User: The target is a plasmid stabilization system protein from Flavobacterium, possibly just one domain: MNYLIKIRKQALLNIEESAEWYKEKQQGLELKFLKDLNSAIDIISKDPEKFQVRYRDVRIKFLKKFDFGIHYIIDENSIHILAVFHTSRSPLK
The starting design is a 91-residue minibinder: MRVEFEGDKTGQALLLLILIVVHSAEGDEEEVDKKMEEAAKVADLYSKALKKGDKKALRKAKKAIKKYVKKNFKDSPDYEEYKEIVEKFLQ
Where do they meet?

Reply: The binder's first strand pairs with the target strand spanning L4 to R8. Two binder helices lie against a helical face of the target, where greasy L12, L31 and L34 sit alongside polar K35 and N38. All structures and binding effects here are computed, with no experimental test.

User: I18, in the binder's first helix, rests against target L34 and N38. Should I18->T be avoided?

Reply: No, it boosts predicted binding. Threonine hydrogen-bonds to target N38, whose amide probably suits a small polar partner better than a hydrocarbon. This becomes the working design.

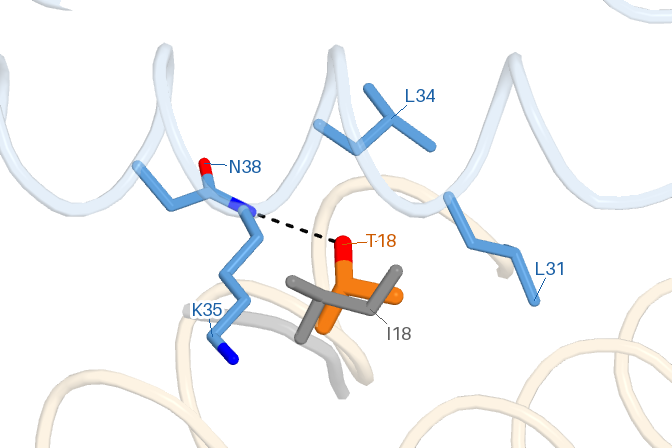
I18->T beside target L34 and N38, with the old side chain gray, the new one orange and target residues blue. Only one of the repeated predictions is pictured each time, with dashes for its possible hydrogen bonds; the description keeps to bonds found in a majority of the models.

User: Strand residue V3 contacts target I5 and I7, and T18 bonds to target N38. Is V3->F with T18->H an upgrade?

Reply: No, a large predicted downgrade. F3 keeps only target I5, and H18 leans on target L34 without the hydrogen bond. Both rings may be too bulky, though either mutation could be responsible.

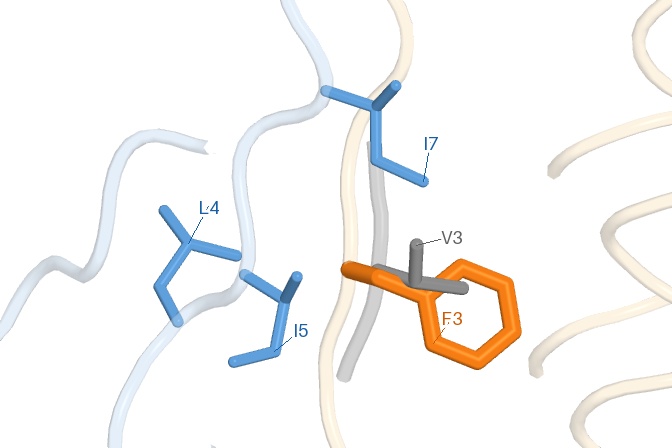
V3->F with target L4, I5 and I7.

User: E4 touches target L4 and pairs with the target strand, while E29, in the second helix, forms a salt bridge with target K35. True or false: E4->Q with E29->R would favor binding.

Reply: False; the pair is predicted to disfavor it. Q4 keeps those strand contacts, but R29 puts positive charge beside target K35. Repulsion is the likelier cause, although neither mutation is isolated.

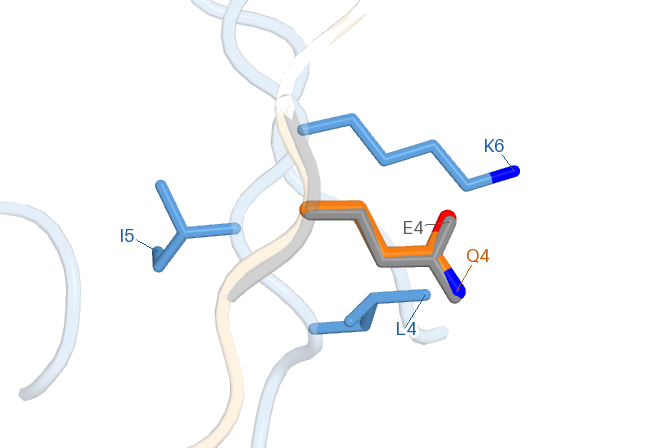
E4->Q with target L4, I5 and K6.

User: D33, also in the second helix, makes another salt bridge with target K35. Would D33->N loosen the grip?

Reply: No, the modelled grip stays about the same. Asparagine hydrogen-bonds to that lysine, so the charge here seems dispensable. The working design keeps D33.

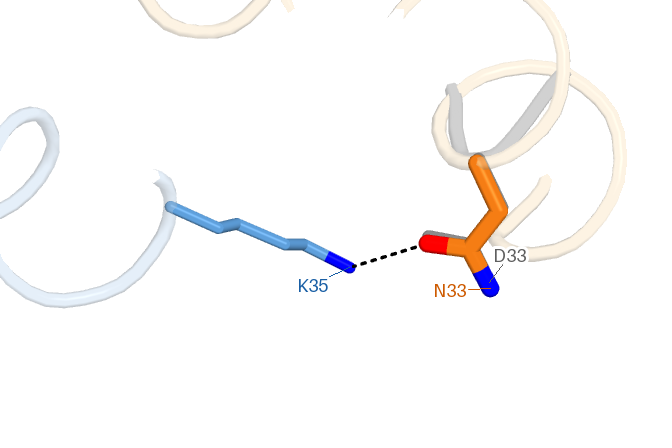
D33->N with target K35.

User: E6 pairs with target I7 and touches target R8 and K9, and L15 in the first helix meets target I15. Does E6->Y with L15->F bind more tightly or more loosely?

Reply: Neither; it is predicted to bind about as well. Y6 maintains the strand pairing and lies against target K6, while F15 reaches target I7, L12, I15, L37, N38 and I41. The broader contact brings no net gain, perhaps because the mutations offset each other, and neither is kept.

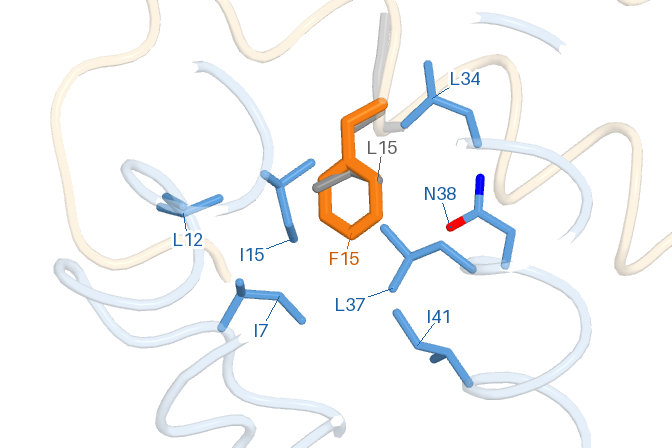
L15->F among target I7, L12, I15, L37, N38 and I41.

User: In the first helix, L14 contacts target L34, and V22 contacts target K35, N38 and S39. Should L14->V with V22->A be avoided?

Reply: Yes, predicted binding drops. V14 only grazes target L34, and A22 retains just target N38. Shortening both side chains probably leaves the helix less snugly seated.

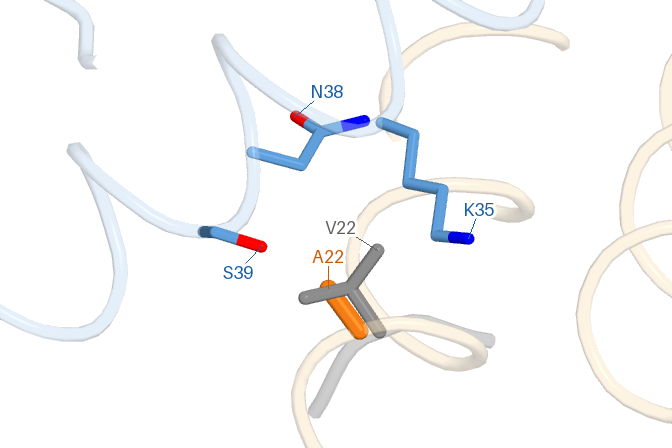
V22->A with target K35, N38 and S39.

User: M36, in the second helix, lies across target L31, L34 and K35. Is M36->E an upgrade?

Reply: No, it is a severe downgrade in the predictions. Glutamate keeps contact with target K35 but loses both leucines. Despite the nearby positive charge, this spot apparently needs a hydrophobic side chain.

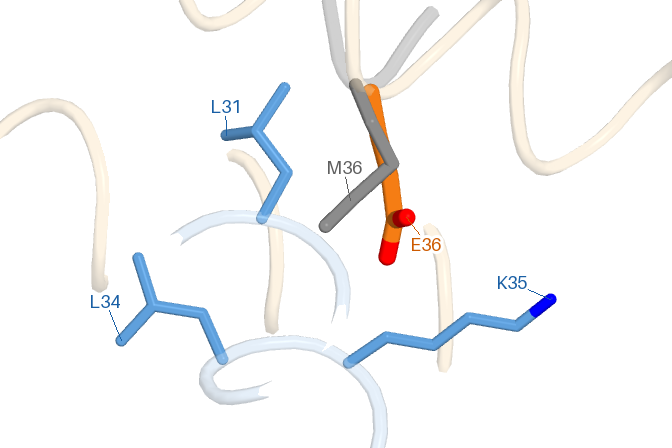
M36->E with target L31, L34 and K35.

User: E4 touches target L4 and makes backbone hydrogen bonds with target I5 and I7. True or false: E4->D would favor binding.

Reply: False; predicted binding is essentially unaffected, and E4 stays. Aspartate loses the L4 contact but preserves the pairing, suggesting that the backbone matters most here.

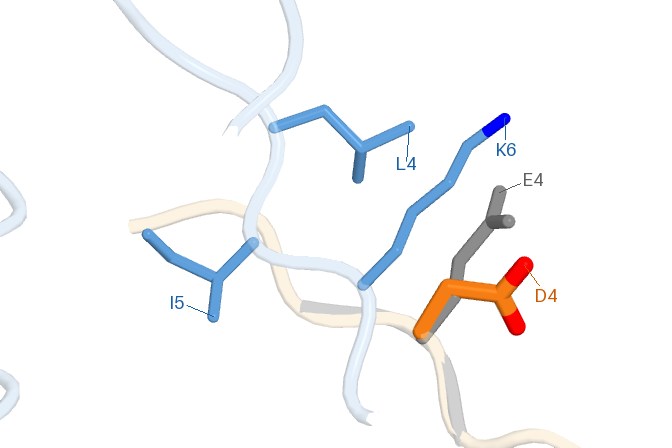
E4->D with target L4, I5 and K6.

User: M1, at the binder's tip, has no consistent contact with the target. Would M1->A loosen the grip?

Reply: Yes, the computed grip loosens. Alanine brushes target N2, Y3, I5 and S45, and binder R2 loses a hydrogen bond to the backbone of target N2. These small shifts offer no clear explanation.

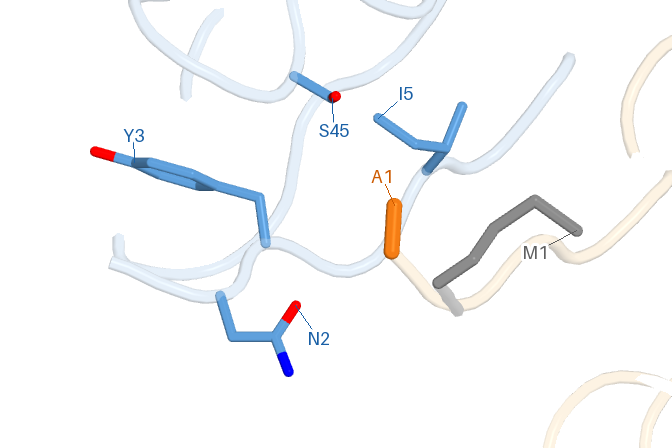
M1->A with target N2, Y3, I5 and S45.

User: Back to D33 and its salt bridge with target K35. Does D33->E bind more tightly or more loosely than the working design?

Reply: Neither; predicted binding is similar, so D33 stays. The longer glutamate makes no lasting target contact, again suggesting that this bridge contributes little.

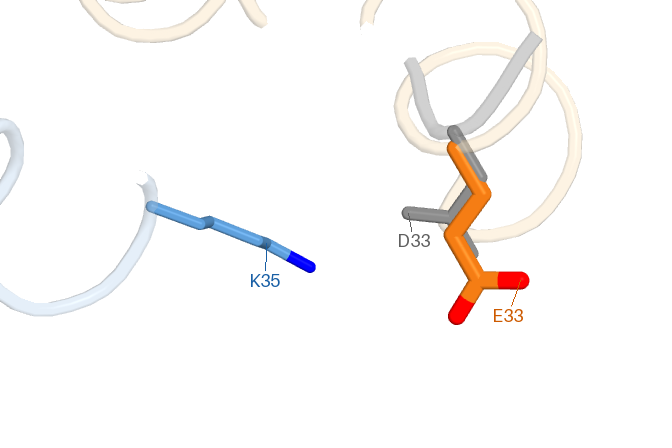
D33->E with target K35.

User: R2 touches target L4, pairs with target I5 and bonds to the backbone of target N2. Should R2->N be avoided?

Reply: Not necessarily; it is predicted to be neutral, and is not adopted. Asparagine keeps the L4 contact and the pairing, so the lost bond to target N2 looks expendable.

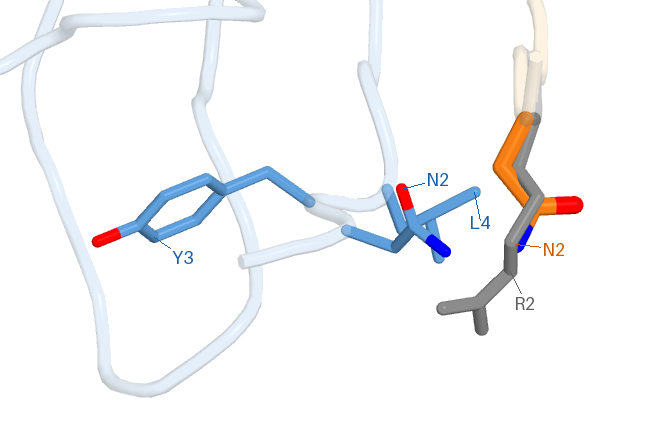
R2->N with target N2, Y3 and L4.

User: T18 hydrogen-bonds to target N38. Is T18->L an upgrade?

Reply: No, a predicted downgrade. Leucine settles against target L34 and gives up that bond. Isoleucine, histidine and leucine all touch L34 without bonding to N38, which suggests that the small hydroxyl-bearing side chain is the better fit.

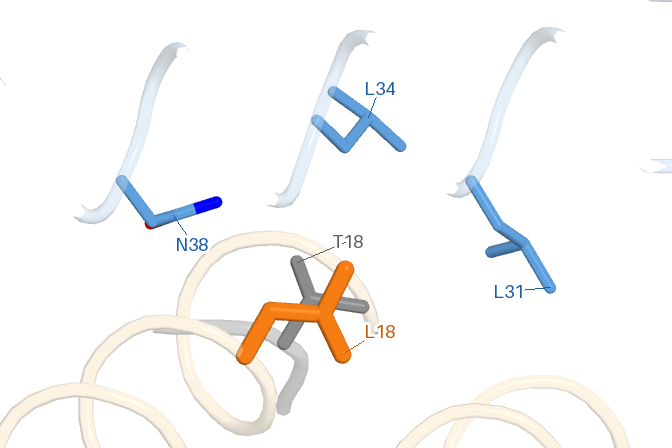
T18->L with target L31, L34 and N38.

User: R2 contacts target N2, L4 and I5, and V22 contacts target K35, N38 and S39. True or false: R2->V with V22->P would favor binding.

Reply: False; it is predicted to disfavor binding strongly. V2 keeps the same contacts that asparagine does, while P22 retains only target N38. Proline lacks the backbone NH that helices rely on, making it the likelier cause, though it is not examined alone.

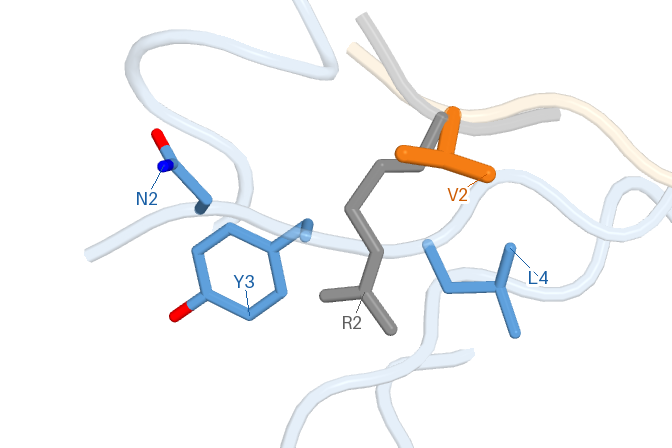
R2->V with target N2, Y3 and L4.

User: In the first helix, G11 just skims target E16, and L15 meets target I15. Would G11->M with L15->V loosen the grip?

Reply: No, the predicted grip tightens. M11 nestles against target L12, I15 and E16, while V15 lightly touches target I7, L12, I15 and N38. Methionine may fill space that glycine leaves empty, with valine making room, but the credit belongs to the pair. Both join T18 in the working design.

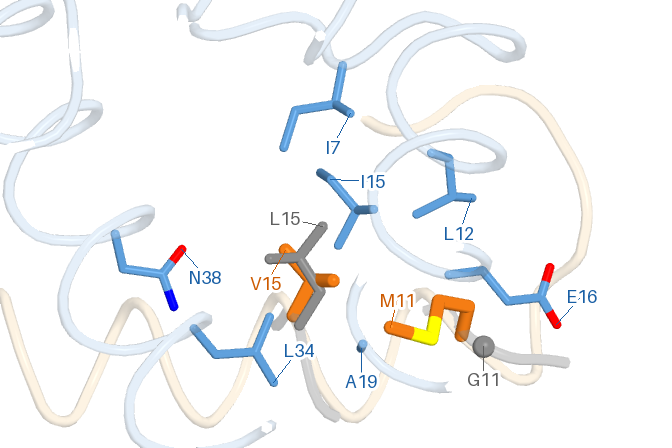
G11->M and L15->V with target I7, L12, I15, E16 and N38.

User: L19, in the same helix, rests on target N38 and I41. Does L19->V bind more tightly or more loosely?

Reply: Far more loosely, according to the prediction. Valine loses target I41 and scarcely reaches N38, and binder R2 and E6 each lose a hydrogen bond to the target backbone. Leucine's length seems necessary to span the gap.

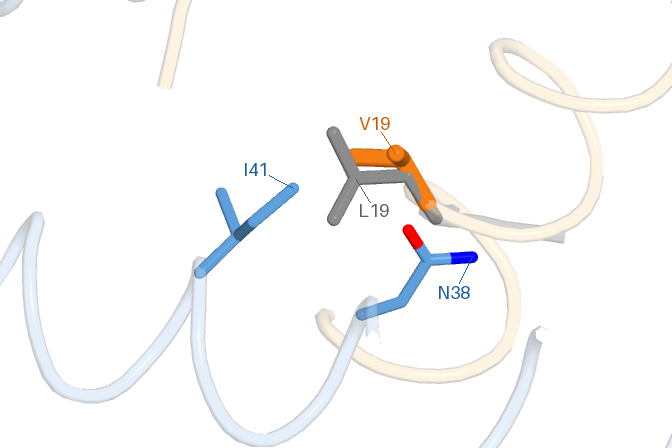
L19->V with target N38 and I41.

User: Loop residue D8 sits near the like-charged target E16, and M36 covers target L31, L34 and K35. Should D8->N with M36->I be avoided?

Reply: Yes, modelled binding drops. N8 removes the like-charge pairing and brushes target L12, but I36 misses target L34. That loss, shared with glutamate at 36, may outweigh any electrostatic relief, though the two effects are not separated.

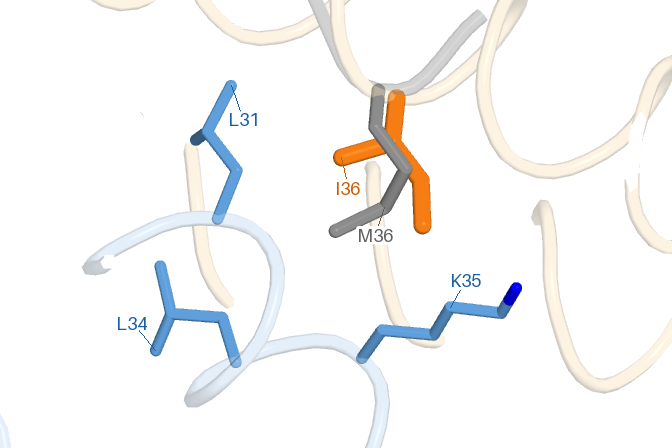
M36->I with target L31, L34 and K35.

User: V3 contacts target I5 and I7, and D33 bridges to target K35. Is V3->A with D33->E an upgrade?

Reply: No, a major predicted downgrade. A3 only grazes target L4 and I5, and E33 again has no stable partner. Since D33->E alone is neutral in the earlier working design, the lost hydrophobic packing at position 3 is the probable cause.

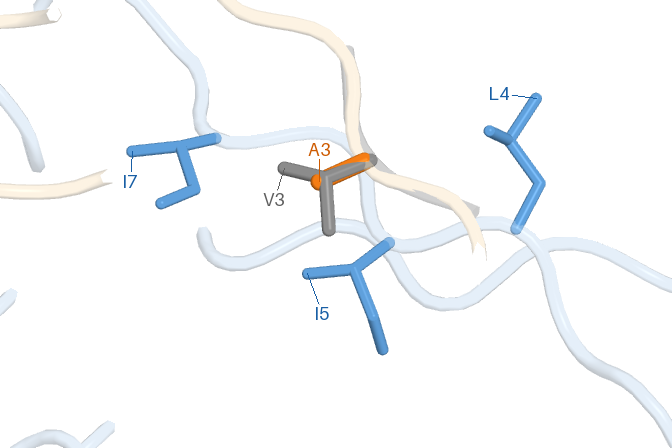
V3->A with target L4, I5 and I7.

User: R2 contacts target N2, L4 and I5, while E37 in the second helix barely reaches target L31. True or false: R2->K with E37->M would favor binding.

Reply: False; predicted binding hardly changes, so neither is kept. K2 loses only the bond to target N2, and M37 still just skims target L31. Both side chains seem peripheral.

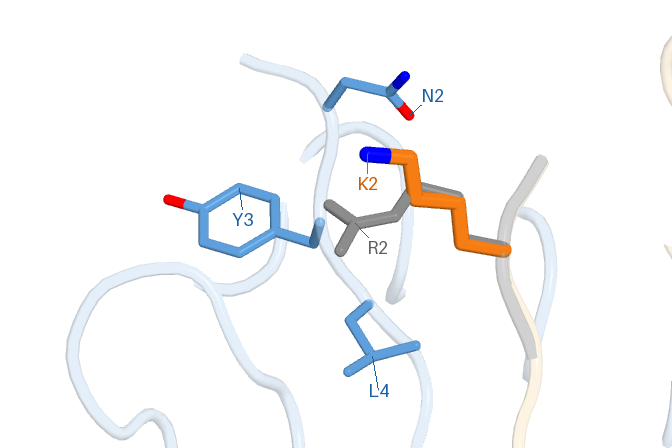
R2->K with target N2, Y3 and L4.

User: Which design is best overall?

Reply: The one carrying G11->M, L15->V and I18->T. It is predicted to bind far better than the starting design, with a confidently modelled interface. Its sequence is: MRVEFEGDKTMQALVLLTLIVVHSAEGDEEEVDKKMEEAAKVADLYSKALKKGDKKALRKAKKAIKKYVKKNFKDSPDYEEYKEIVEKFLQ

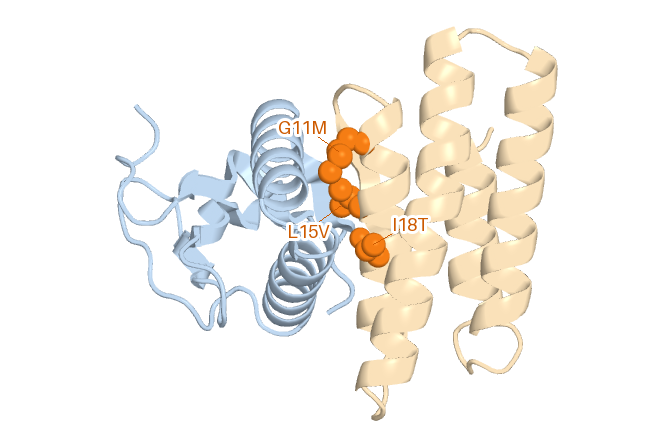
The final complex, with the target pale blue, the binder pale orange and side chains that differ from the start as orange spheres.

User: What does this target want from a binder?

Reply: The predictions favor a strand paired with target I5 and I7 through binder positions 2, 4 and 6, with a medium hydrophobic side chain such as valine at 3. In the first helix, they favor methionine at 11 together with valine at 15 near target L12 and I15, threonine at 18 for target N38, and leucine at 19 to reach target I41. L14 and V22 appear worth keeping. In the second helix, they favor a long, flexible hydrophobic residue at 36 across target L31 and L34, and probably an acid at 29 facing target K35.

Binder positions 2, 4 and 33 tolerate the single substitutions examined. The predictions argue against shortening 19, putting an acid at 36 or leucine at 18, and, for unclear reasons, alanine at 1. Designs with paired mutations also caution against a much smaller or larger residue at 3, proline at 22 and positive charge beside target K35.